Nanobody mutants against an ACT domain-containing protein from Eubacteriales

The target is an ACT domain-containing protein from Eubacteriales.

Target sequence: MSIKQVSIFIENATGQLADVTKFIADNNINLRALCIADSQDFGIVRIICENPENTVETLSDAGFVTKITEVFAVELTDEAGSLSKALRVLADAGVEVEYTYAFLSTKKNATAYMIFRVDDNEKAIKALTDKNINIISQTDIF

Starting nanobody, with residues numbered sequentially along the chain rather than by an antibody scheme: EVQLVESGGGLVQAGGSLRLSCVASGITLEGSALAWYRQPPGNERDWVATIYGTSTKYADSVKGRFTVSRDNAKNTLYLQMNSLEPEDTATYYCWDIFDNIWGQGTLVTVSS

Predicted starting complex, target first:
Amino acid sequence: MSIKQVSIFIENATGQLADVTKFIADNNINLRALCIADSQDFGIVRIICENPENTVETLSDAGFVTKITEVFAVELTDEAGSLSKALRVLADAGVEVEYTYAFLSTKKNATAYMIFRVDDNEKAIKALTDKNINIISQTDIF
Amino acid sequence: EVQLVESGGGLVQAGGSLRLSCVASGITLEGSALAWYRQPPGNERDWVATIYGTSTKYADSVKGRFTVSRDNAKNTLYLQMNSLEPEDTATYYCWDIFDNIWGQGTLVTVSS
């Protein structure tokens, strides 16, 4: 059960991140999460938003280069070691985590959602669900 | 299976030219952000060029000599290298930035 992440290419130039985030705000695109991957030469802004296909269309019409990436989300409870447990499960299953980032759940009793990009989504989701770790769908996030 | 495969490397004299190719399978290069990197012997991997949308960017060391291009119909990324110098000797890698997929590299050796 995957989540559609929108990835946005930006040049490594002053003000590029501010320009992208202003464009997102001006177009009333509601973000649940944002993560930035940066190198010396360019950056990638990664967002989780409600309508990823419409968001890509809006960004593309404005000249941004974008792609939808399949990721998954894990619900972490307010228990010590919840993240560490999830990472251990993935490691024991031989799943490589490329990146992860967090955002707060809107549910009253949840603490955070973690977005994961891994080398094998199916293997990762199976390993986590076998250990009763909750996987969140696109619709459940919004 | 997703793969990027580079070709076109070889031995060339200083001042010469080579064209590198990077053929993609399992992913579509159209619409993506793509780059060439190179790793000189005994050194770290260095950025060479990037293509995204209709824009291209180049490292200062190759600007004016190298040209990156994309043929969407062939799902292939190219690097045209002109006026080669011994300092251009390296293994050249293509990279799909969004999907984080690297090729295995092709060796270019420029003799003086």

Every structure and every effect on binding given here is the output of a prediction model; none of it has been measured in a laboratory.

The first mutant is A33V. A33 sits in CDR1 of the nanobody, where its small side chain rests against F9 of the target. Logged A33V. Predicted affinity for the target: worsened. The running best stays as it was. V33 keeps the contact with target F9, but its neighbours in the binder lose ground: W47 comes away from target D41, T50 from F9, and Y52 from V65. The likely reason is size, with the bulkier valine disturbing the residues around it.

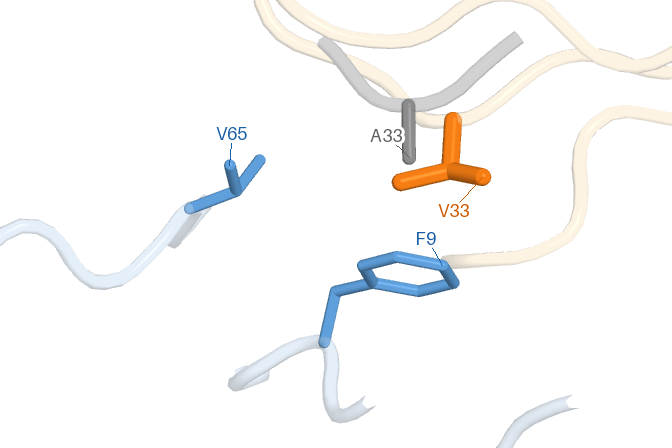
Close-up of A33V with target residues F9 and V65, the old side chain in gray, the new one in orange and the target's residues in blue. Each close-up shows one of several predicted models, with close polar atoms joined by dashes; the description keeps to bonds found in a majority of the models.

The next mutant combines G31D, S32V and F98K. In CDR1, G31 lightly touches target V65 and T66, while S32 lightly touches V65 and K67. F98, in CDR3, lies against a broad patch of the target: S7, I8, F9, I44, V65, T66 and K67. Think of G31D, S32V and F98K together as a large predicted downgrade to binding; the running best is kept. The model finds no placement it trusts for this variant, so no new contacts can be described. K98 would bring a positive charge to a mostly hydrophobic patch that also contains the positively charged K67, which may be part of the problem, but the three mutations cannot be separated.

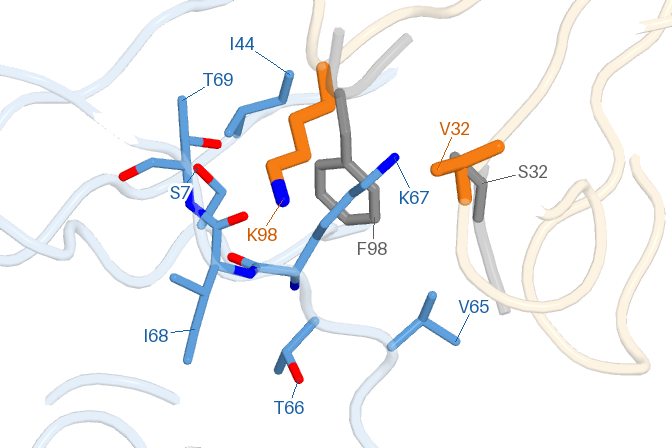
Close-up of F98K and S32V, with the variant laid onto the earlier design's pose, near target residues S7, I44, V65, T66, K67, I68 and T69.

F98Y comes alone. It changes the same CDR3 phenylalanine, which covers target residues S7, I8, F9, I44, V65, T66 and K67. Should F98Y be adopted, the target is predicted to be held much more weakly, so the running best does not change. Again the model settles on no reliable pose. Tyrosine is phenylalanine plus a hydroxyl group, so the loss probably comes from placing that polar group against a largely hydrophobic patch.

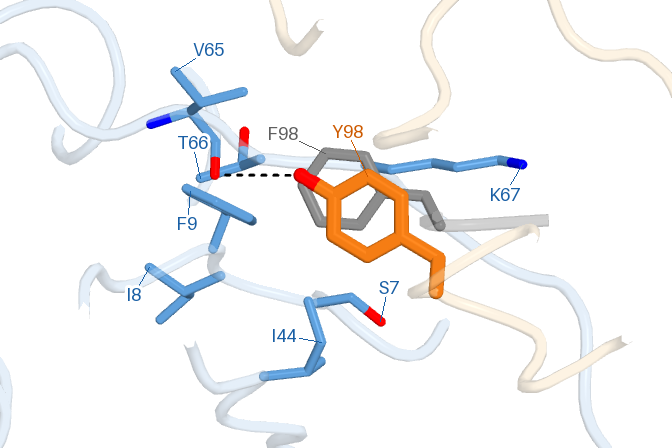
Close-up of F98Y with target residues S7, I8, F9, I44, V65, T66 and K67.

The following mutant carries S32D, Y52W and F98L. S32 only grazes target V65 and K67. Y52, in CDR2, packs against F9, E11 and V65 and hydrogen-bonds to E11. F98 covers the seven-residue patch already described. As a result of S32D, Y52W and F98L, predicted affinity toward the target is plainly gained, and this mutant becomes the running best. D32 now lies against target K67 and forms a salt bridge with it. W52 keeps all three packing contacts but gives up the hydrogen bond to E11, and L98 keeps the whole patch except I8. Elsewhere in the binder, D96 gains a salt bridge with K67, I97 reaches F9, and T50 loses F9. The new negative charge beside K67 probably helps, though the credit belongs to the three mutations jointly.

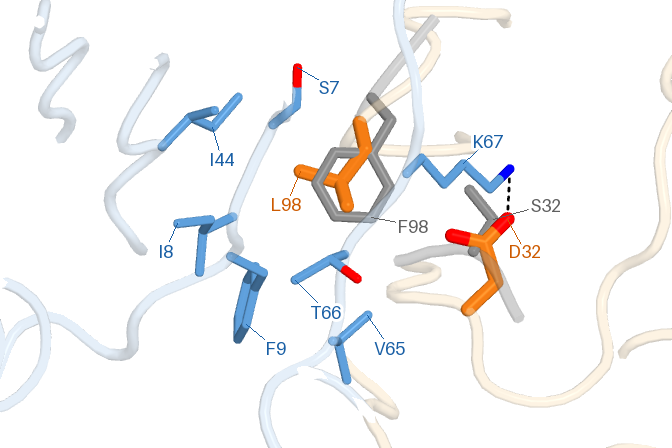
Close-up of F98L and S32D with target residues S7, I8, F9, I44, V65, T66 and K67.

D96T is a single mutation in CDR3. In the running best, D96 forms a salt bridge with target K67. For the binder in complex with the target, the D96T variant is predicted to be an affinity-enhancing change, a plain one, and it is carried forward as the running best. T96 has no lasting contact with the target, and the salt bridge between the binder's D32 and K67 disappears as well. The contacts therefore do not explain the gain. One possibility is that removing an acid eases repulsion among D32, D96 and D99, which all sit near K67.

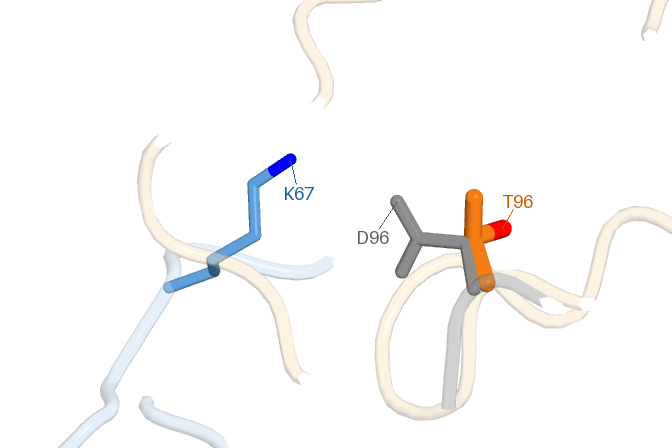
Close-up of D96T with target residue K67.

Next come G31N, I97L and N100I. G31 lightly touches target V65, T66 and K67. I97, in CDR3, packs against F9, F42 and I44, and N100, also in CDR3, hydrogen-bonds to E98. Once the G31N, I97L and N100I variant is considered, binding of the binder to the target is expected to decrease greatly relative to the running best, which remains in place. N31 makes the same light touches as glycine. L97 holds on to F9 but loses F42 and I44, while I100 gives up the bond to E98 and packs against the target's Y99 instead. The binder's D32 also loses its packing on K67. An isoleucine side chain cannot hydrogen-bond, which likely leaves E98 poorly matched, but the mutations are not isolated from one another.

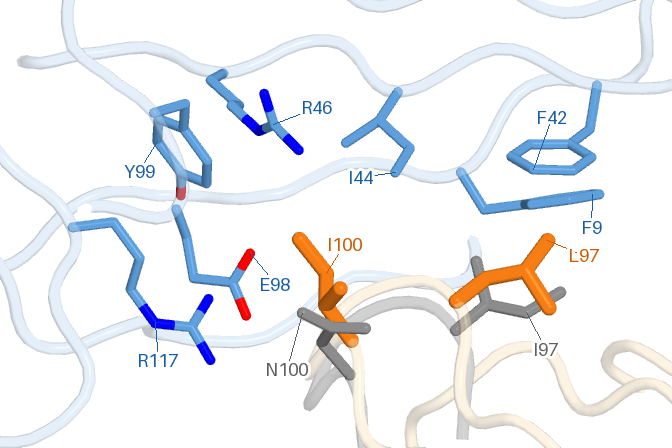
Close-up of I97L and N100I with target residues F9, F42, I44, R46, E98, Y99 and R117.

This mutant joins A33G, K57Y and D99Y. A33 rests on target F9, and K57, in CDR2, brushes N12. D99, in CDR3, packs against K67 and forms a salt bridge with it, while its backbone hydrogen-bonds to R117. Logged A33G, K57Y and D99Y. Predicted affinity for the target: worsened, by a wide margin. The running best is unchanged. The model offers no dependable pose. Tyrosine has no negative charge to pair with K67, a plausible contributor among the three mutations.

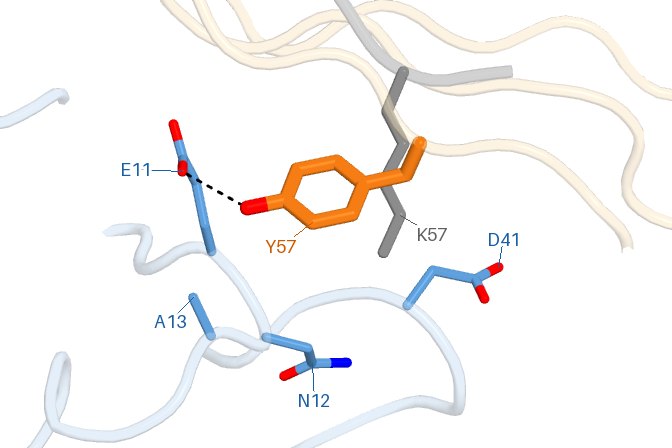
Close-up of K57Y with target residues E11, N12, A13 and D41.

G31Y, T50Q and G53A are tried together. G31 grazes target V65, T66 and K67; in CDR2, T50 grazes F9 and G53 grazes V65. Think of this combination as a predicted downgrade to binding, plain rather than drastic; the running best stands. Y31 and A53 touch only what the glycines touched, and just as lightly. Q50 adds faint contacts with D41 and F42 to the one with F9. Meanwhile the backbone of the binder's D99 loses its hydrogen bond to R117. The added bulk seems to bring little extra grip, although the share of each mutation is unknown.

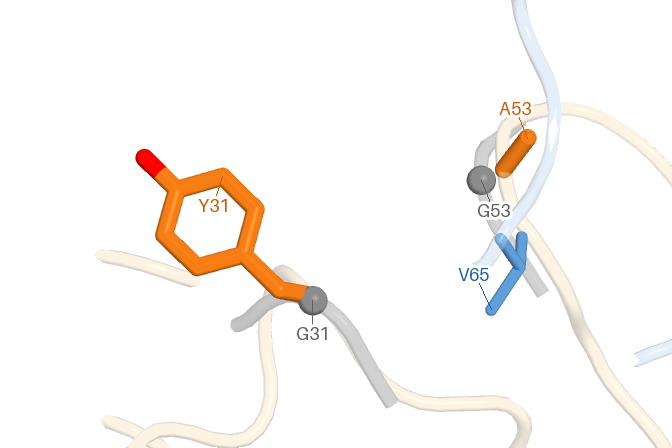
Close-up of G31Y and G53A with target residue V65.

The mutant after that has A33Q, G53M and D99W. A33 packs on target F9, G53 barely reaches V65, and D99 has its salt bridge with K67 and its backbone hydrogen bond to R117. Should A33Q, G53M and D99W be adopted, the target is predicted to be held far more weakly, and the running best is retained. No pose emerges with any confidence. Tryptophan is large and uncharged, so it cannot replace the aspartate's pairing with K67; this may matter, but three changes were made at once.

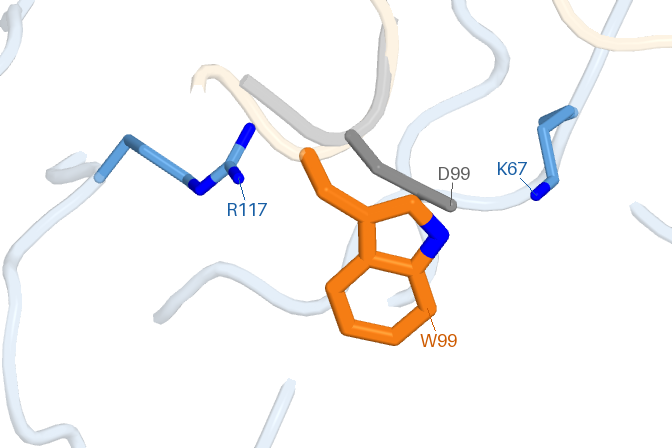
Close-up of D99W, with the variant laid onto the earlier design's pose, near target residues K67 and R117.

E30D, K57Q and W95I follow. E30, in CDR1, has no steady contact with the target. K57 lightly touches target N12, and W95, at the start of CDR3, packs against F42. As a result of E30D, K57Q and W95I, predicted affinity toward the target is plainly gained, and this mutant becomes the running best. D30 still makes no steady contact, Q57 now grazes E11 and D41, and I95 touches nothing on the target consistently, so the packing on F42 from this position is gone. These contacts do not account for the improvement, and none of the three mutations can be credited on its own.

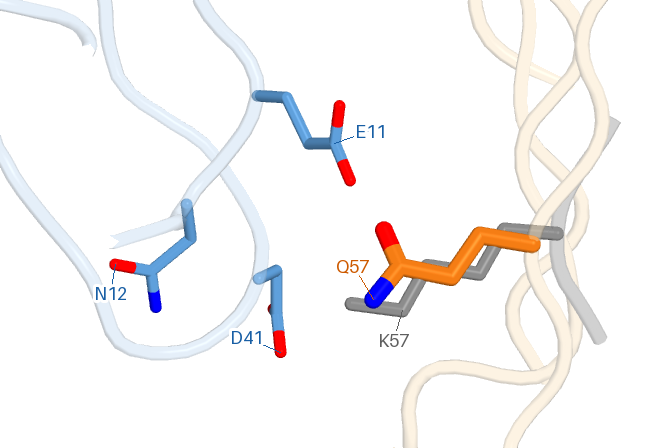
Close-up of K57Q with target residues E11, N12 and D41.

Another mutant brings in T28S, W52Y and L98F. T28, in CDR1, lightly touches target K67. W52 packs against F9, E11 and V65, and L98 lies against S7, F9, I44, V65, T66 and K67. For the binder in complex with the target, this variant is predicted to be an affinity-reducing change of plain size, and it is not carried forward. S28 loses its touch on K67. Y52 keeps the packing and adds a hydrogen bond to E11, and F98 adds I8 to its patch. Around them, D32 exchanges packing on K67 for a salt bridge, D99 loses its packing on K67 while forming a salt bridge with R117, and N100 loses its hydrogen bond to E98. The larger phenylalanine may push CDR3 out of its preferred place, but this remains a joint result.

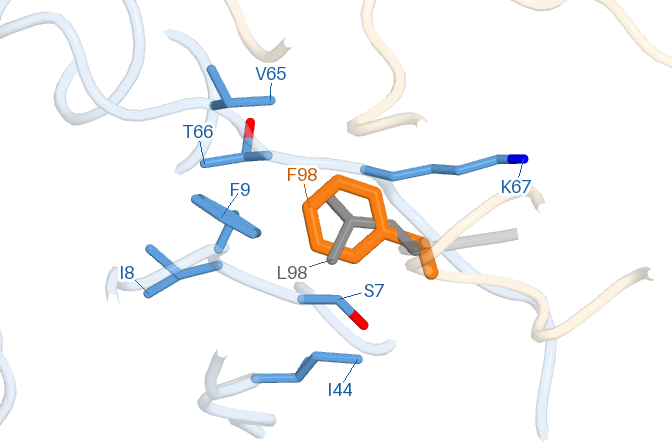
Close-up of L98F with target residues S7, I8, F9, I44, V65, T66 and K67.

D32E, I97F and D99Q make up the next mutant. D32 packs on target K67; I97 packs on F9, F42 and I44; D99 holds K67 through a salt bridge and R117 through its backbone. Once the D32E, I97F and D99Q variant is considered, binding of the binder to the target is expected to decrease sharply relative to the running best, which is kept. The model cannot place this variant reliably. Glutamine is neutral, so the salt bridge from position 99 cannot form, one likely factor among several.

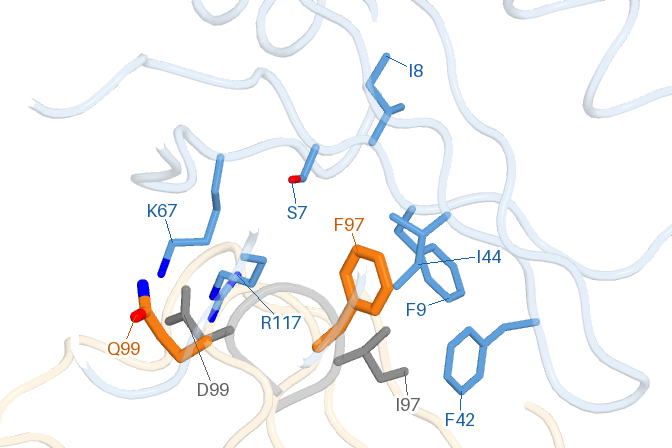
Close-up of I97F and D99Q, with the variant laid onto the earlier design's pose, near target residues S7, I8, F9, F42, I44, K67 and R117.

W52Y, Q57K and N100S come as a set. W52 packs against target F9, E11 and V65, Q57 grazes E11 and D41, and N100 both packs against E98 and hydrogen-bonds to it. Logged W52Y, Q57K and N100S. Predicted affinity for the target: worsened, plainly. The running best stays. Y52 retains the packing and gains a hydrogen bond to E11, and K57 forms a salt bridge with the same E11, yet S100 only skims E98. Serine is shorter than asparagine, and the weaker hold on E98 may outweigh the polar gains around E11.

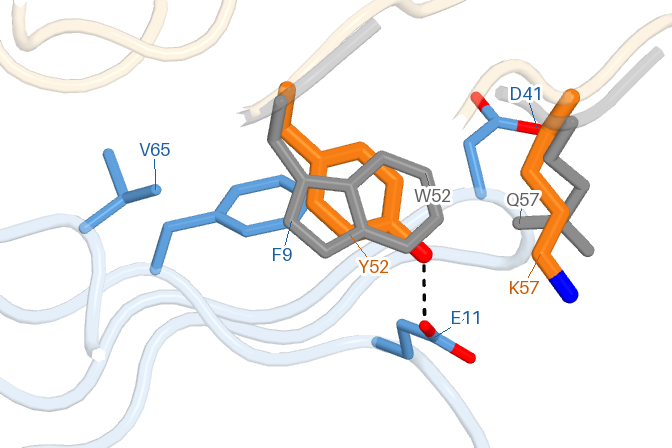
Close-up of W52Y and Q57K with target residues F9, E11, D41 and V65.

Now A33L, L98I and D99N. A33 sits on target F9, L98 covers S7, F9, I44, V65, T66 and K67, and D99 pairs with K67 while its backbone bonds to R117. Think of A33L, L98I and D99N as a severe predicted downgrade to binding; the running best holds its place. There is no trustworthy pose to read contacts from. Asparagine is close to aspartate in size but carries no charge, so the lost pairing with K67 is a reasonable suspect, though not an isolated one.

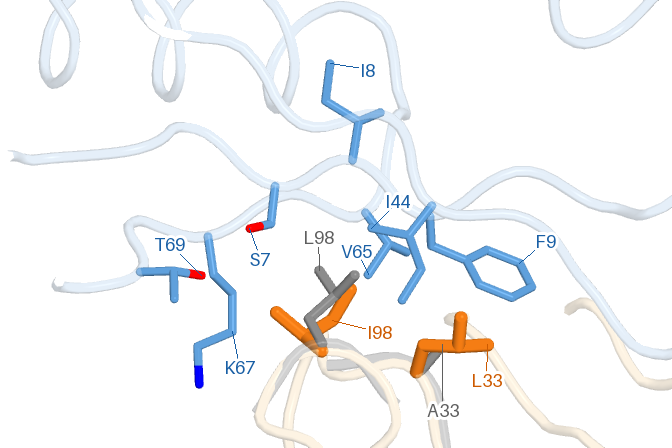
Close-up of L98I and A33L, with the variant laid onto the earlier design's pose, near target residues S7, I8, F9, I44, V65, K67 and T69.

A33V returns, this time with W52K and I97V. A33 rests on target F9, W52 packs on F9, E11 and V65, and I97 packs on F9, F42 and I44. Should A33V, W52K and I97V be adopted, the target is predicted to be held much more weakly, so the running best is unchanged. V33 touches V65 as well as F9, and V97 keeps all three of isoleucine's contacts. K52 stays against F9 and V65 and forms a salt bridge with E11. Elsewhere, the framework residue Y37 loses its hydrogen bond to D41, and T50 loses F9. Lysine probably cannot match the broad aromatic surface of tryptophan, even with the new salt bridge.

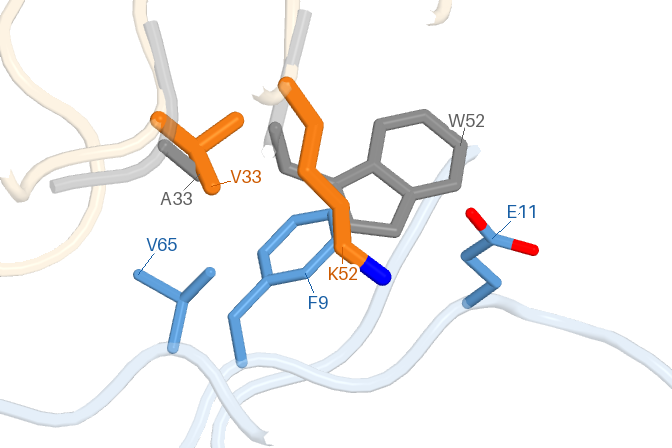
Close-up of W52K and A33V with target residues F9, E11 and V65.

The next set is G31T, T50P and D99T. G31 lightly touches target V65, T66 and K67, T50 packs on F9, and D99 makes its salt bridge with K67 and its backbone hydrogen bond to R117. As a result of G31T, T50P and D99T, predicted affinity toward the target is lost, and by a large amount; the running best remains. No confident arrangement is found. Threonine at position 99 is uncharged and cannot pair with K67, which probably contributes without explaining everything.

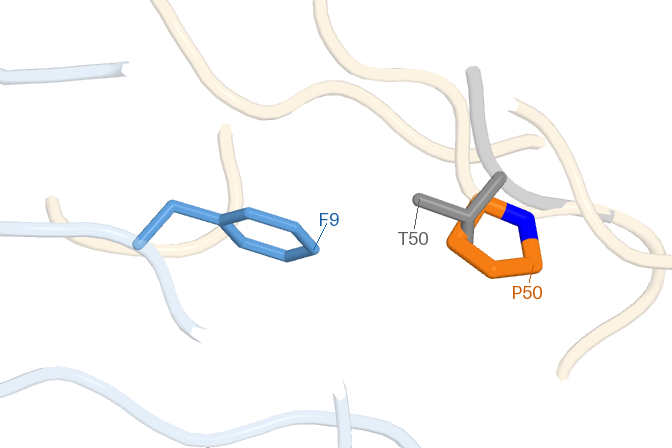
Close-up of T50P, with the variant laid onto the earlier design's pose, near target residue F9.

L98S is a single mutation. L98 packs against target S7, F9, I44, V65, T66 and K67. For the binder in complex with the target, the L98S variant is predicted to be a strongly affinity-reducing change, and the running best is kept. The model no longer commits to a pose. Serine is small and polar, so it likely leaves the hydrophobic part of this patch uncovered.

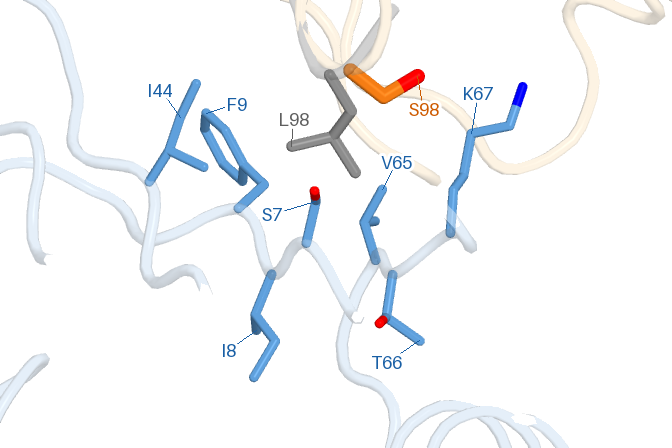
Close-up of L98S, with the variant laid onto the earlier design's pose, near target residues S7, I8, F9, I44, V65, T66 and K67.

T50K, I97L and D99Q are combined in this mutant. T50 packs on target F9, I97 on F9, F42 and I44, and D99 grips K67 and, through its backbone, R117. Once the T50K, I97L and D99Q variant is considered, binding of the binder to the target is expected to decrease plainly relative to the running best, which stays in place. K50 keeps F9, and its side chain hydrogen-bonds to the backbone of D41. L97 retains only F42. Q99 packs on T69, hydrogen-bonds to T69 and to the backbone of I68, and keeps the backbone bond to R117, but no longer holds K67. The backbones of the binder's T28 and D30 each gain a hydrogen bond to K67. These new hydrogen bonds seem not to repay the lost charge pairing and packing.

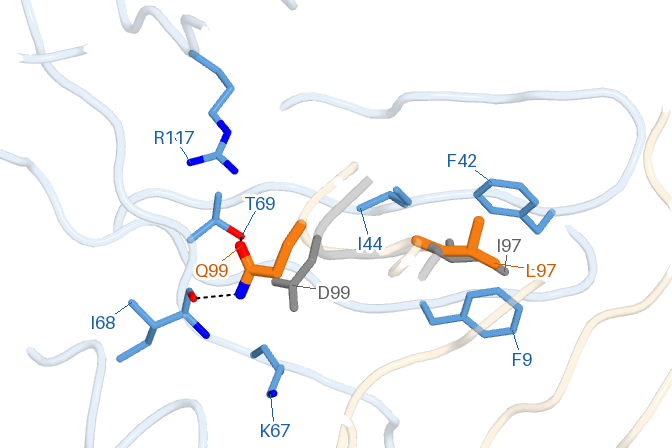
Close-up of D99Q and I97L with target residues F9, F42, I44, K67, I68, T69 and R117.

The overall best is the mutant that added E30D, K57Q and W95I. It differs from the start by E30D, S32D, Y52W, K57Q, W95I, D96T and F98L, and is predicted to bind far more strongly.

Final nanobody sequence: EVQLVESGGGLVQAGGSLRLSCVASGITLDGDALAWYRQPPGNERDWVATIWGTSTQYADSVKGRFTVSRDNAKNTLYLQMNSLEPEDTATYYCITILDNIWGQGTLVTVSS

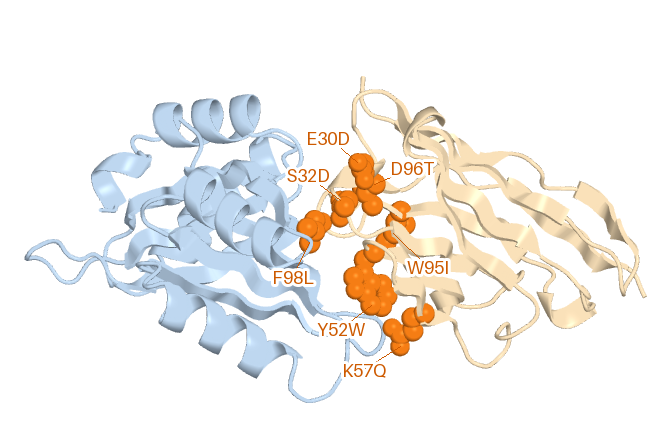
The whole final complex, with the target in pale blue, the binder in pale orange and the side chains that differ from the start as orange spheres.

What this target wants, as far as the predictions go, is a compact hydrophobic core with well-placed charge beside it. At position 98 they favor leucine against the patch from S7 to K67. Tyrosine in place of phenylalanine and serine in place of leucine each fail badly alone; lysine, isoleucine and a return to phenylalanine lose only in company. Position 97 favors isoleucine over F9, F42 and I44, since leucine, phenylalanine and valine all appear in losing sets. Position 52 favors a broad aromatic, with tryptophan in a winning set and tyrosine and lysine in losing ones.

Position 33 should stay small. Valine alone is predicted to weaken binding, and glycine, glutamine and leucine appear only in losing sets, so alanine is the safest choice. The glycines at 31 and 53 and the threonine at 50 are also best left alone, though no mutation there was tested singly.

For charge, the predictions favor aspartate at 99, facing K67; tyrosine, tryptophan, glutamine, asparagine and threonine all sit in losing sets. Aspartate at 32 also suits K67, but more acid is not always better, as D96T shows. Asparagine at 100 suits E98, while isoleucine and serine there come with losses. Positions 30, 57 and 95 accept change, and W95 is not needed for its packing on F42. Above all, avoid polar groups at 98, extra bulk at 33, and trading the core or the K67 pairing for new hydrogen bonds at the edge.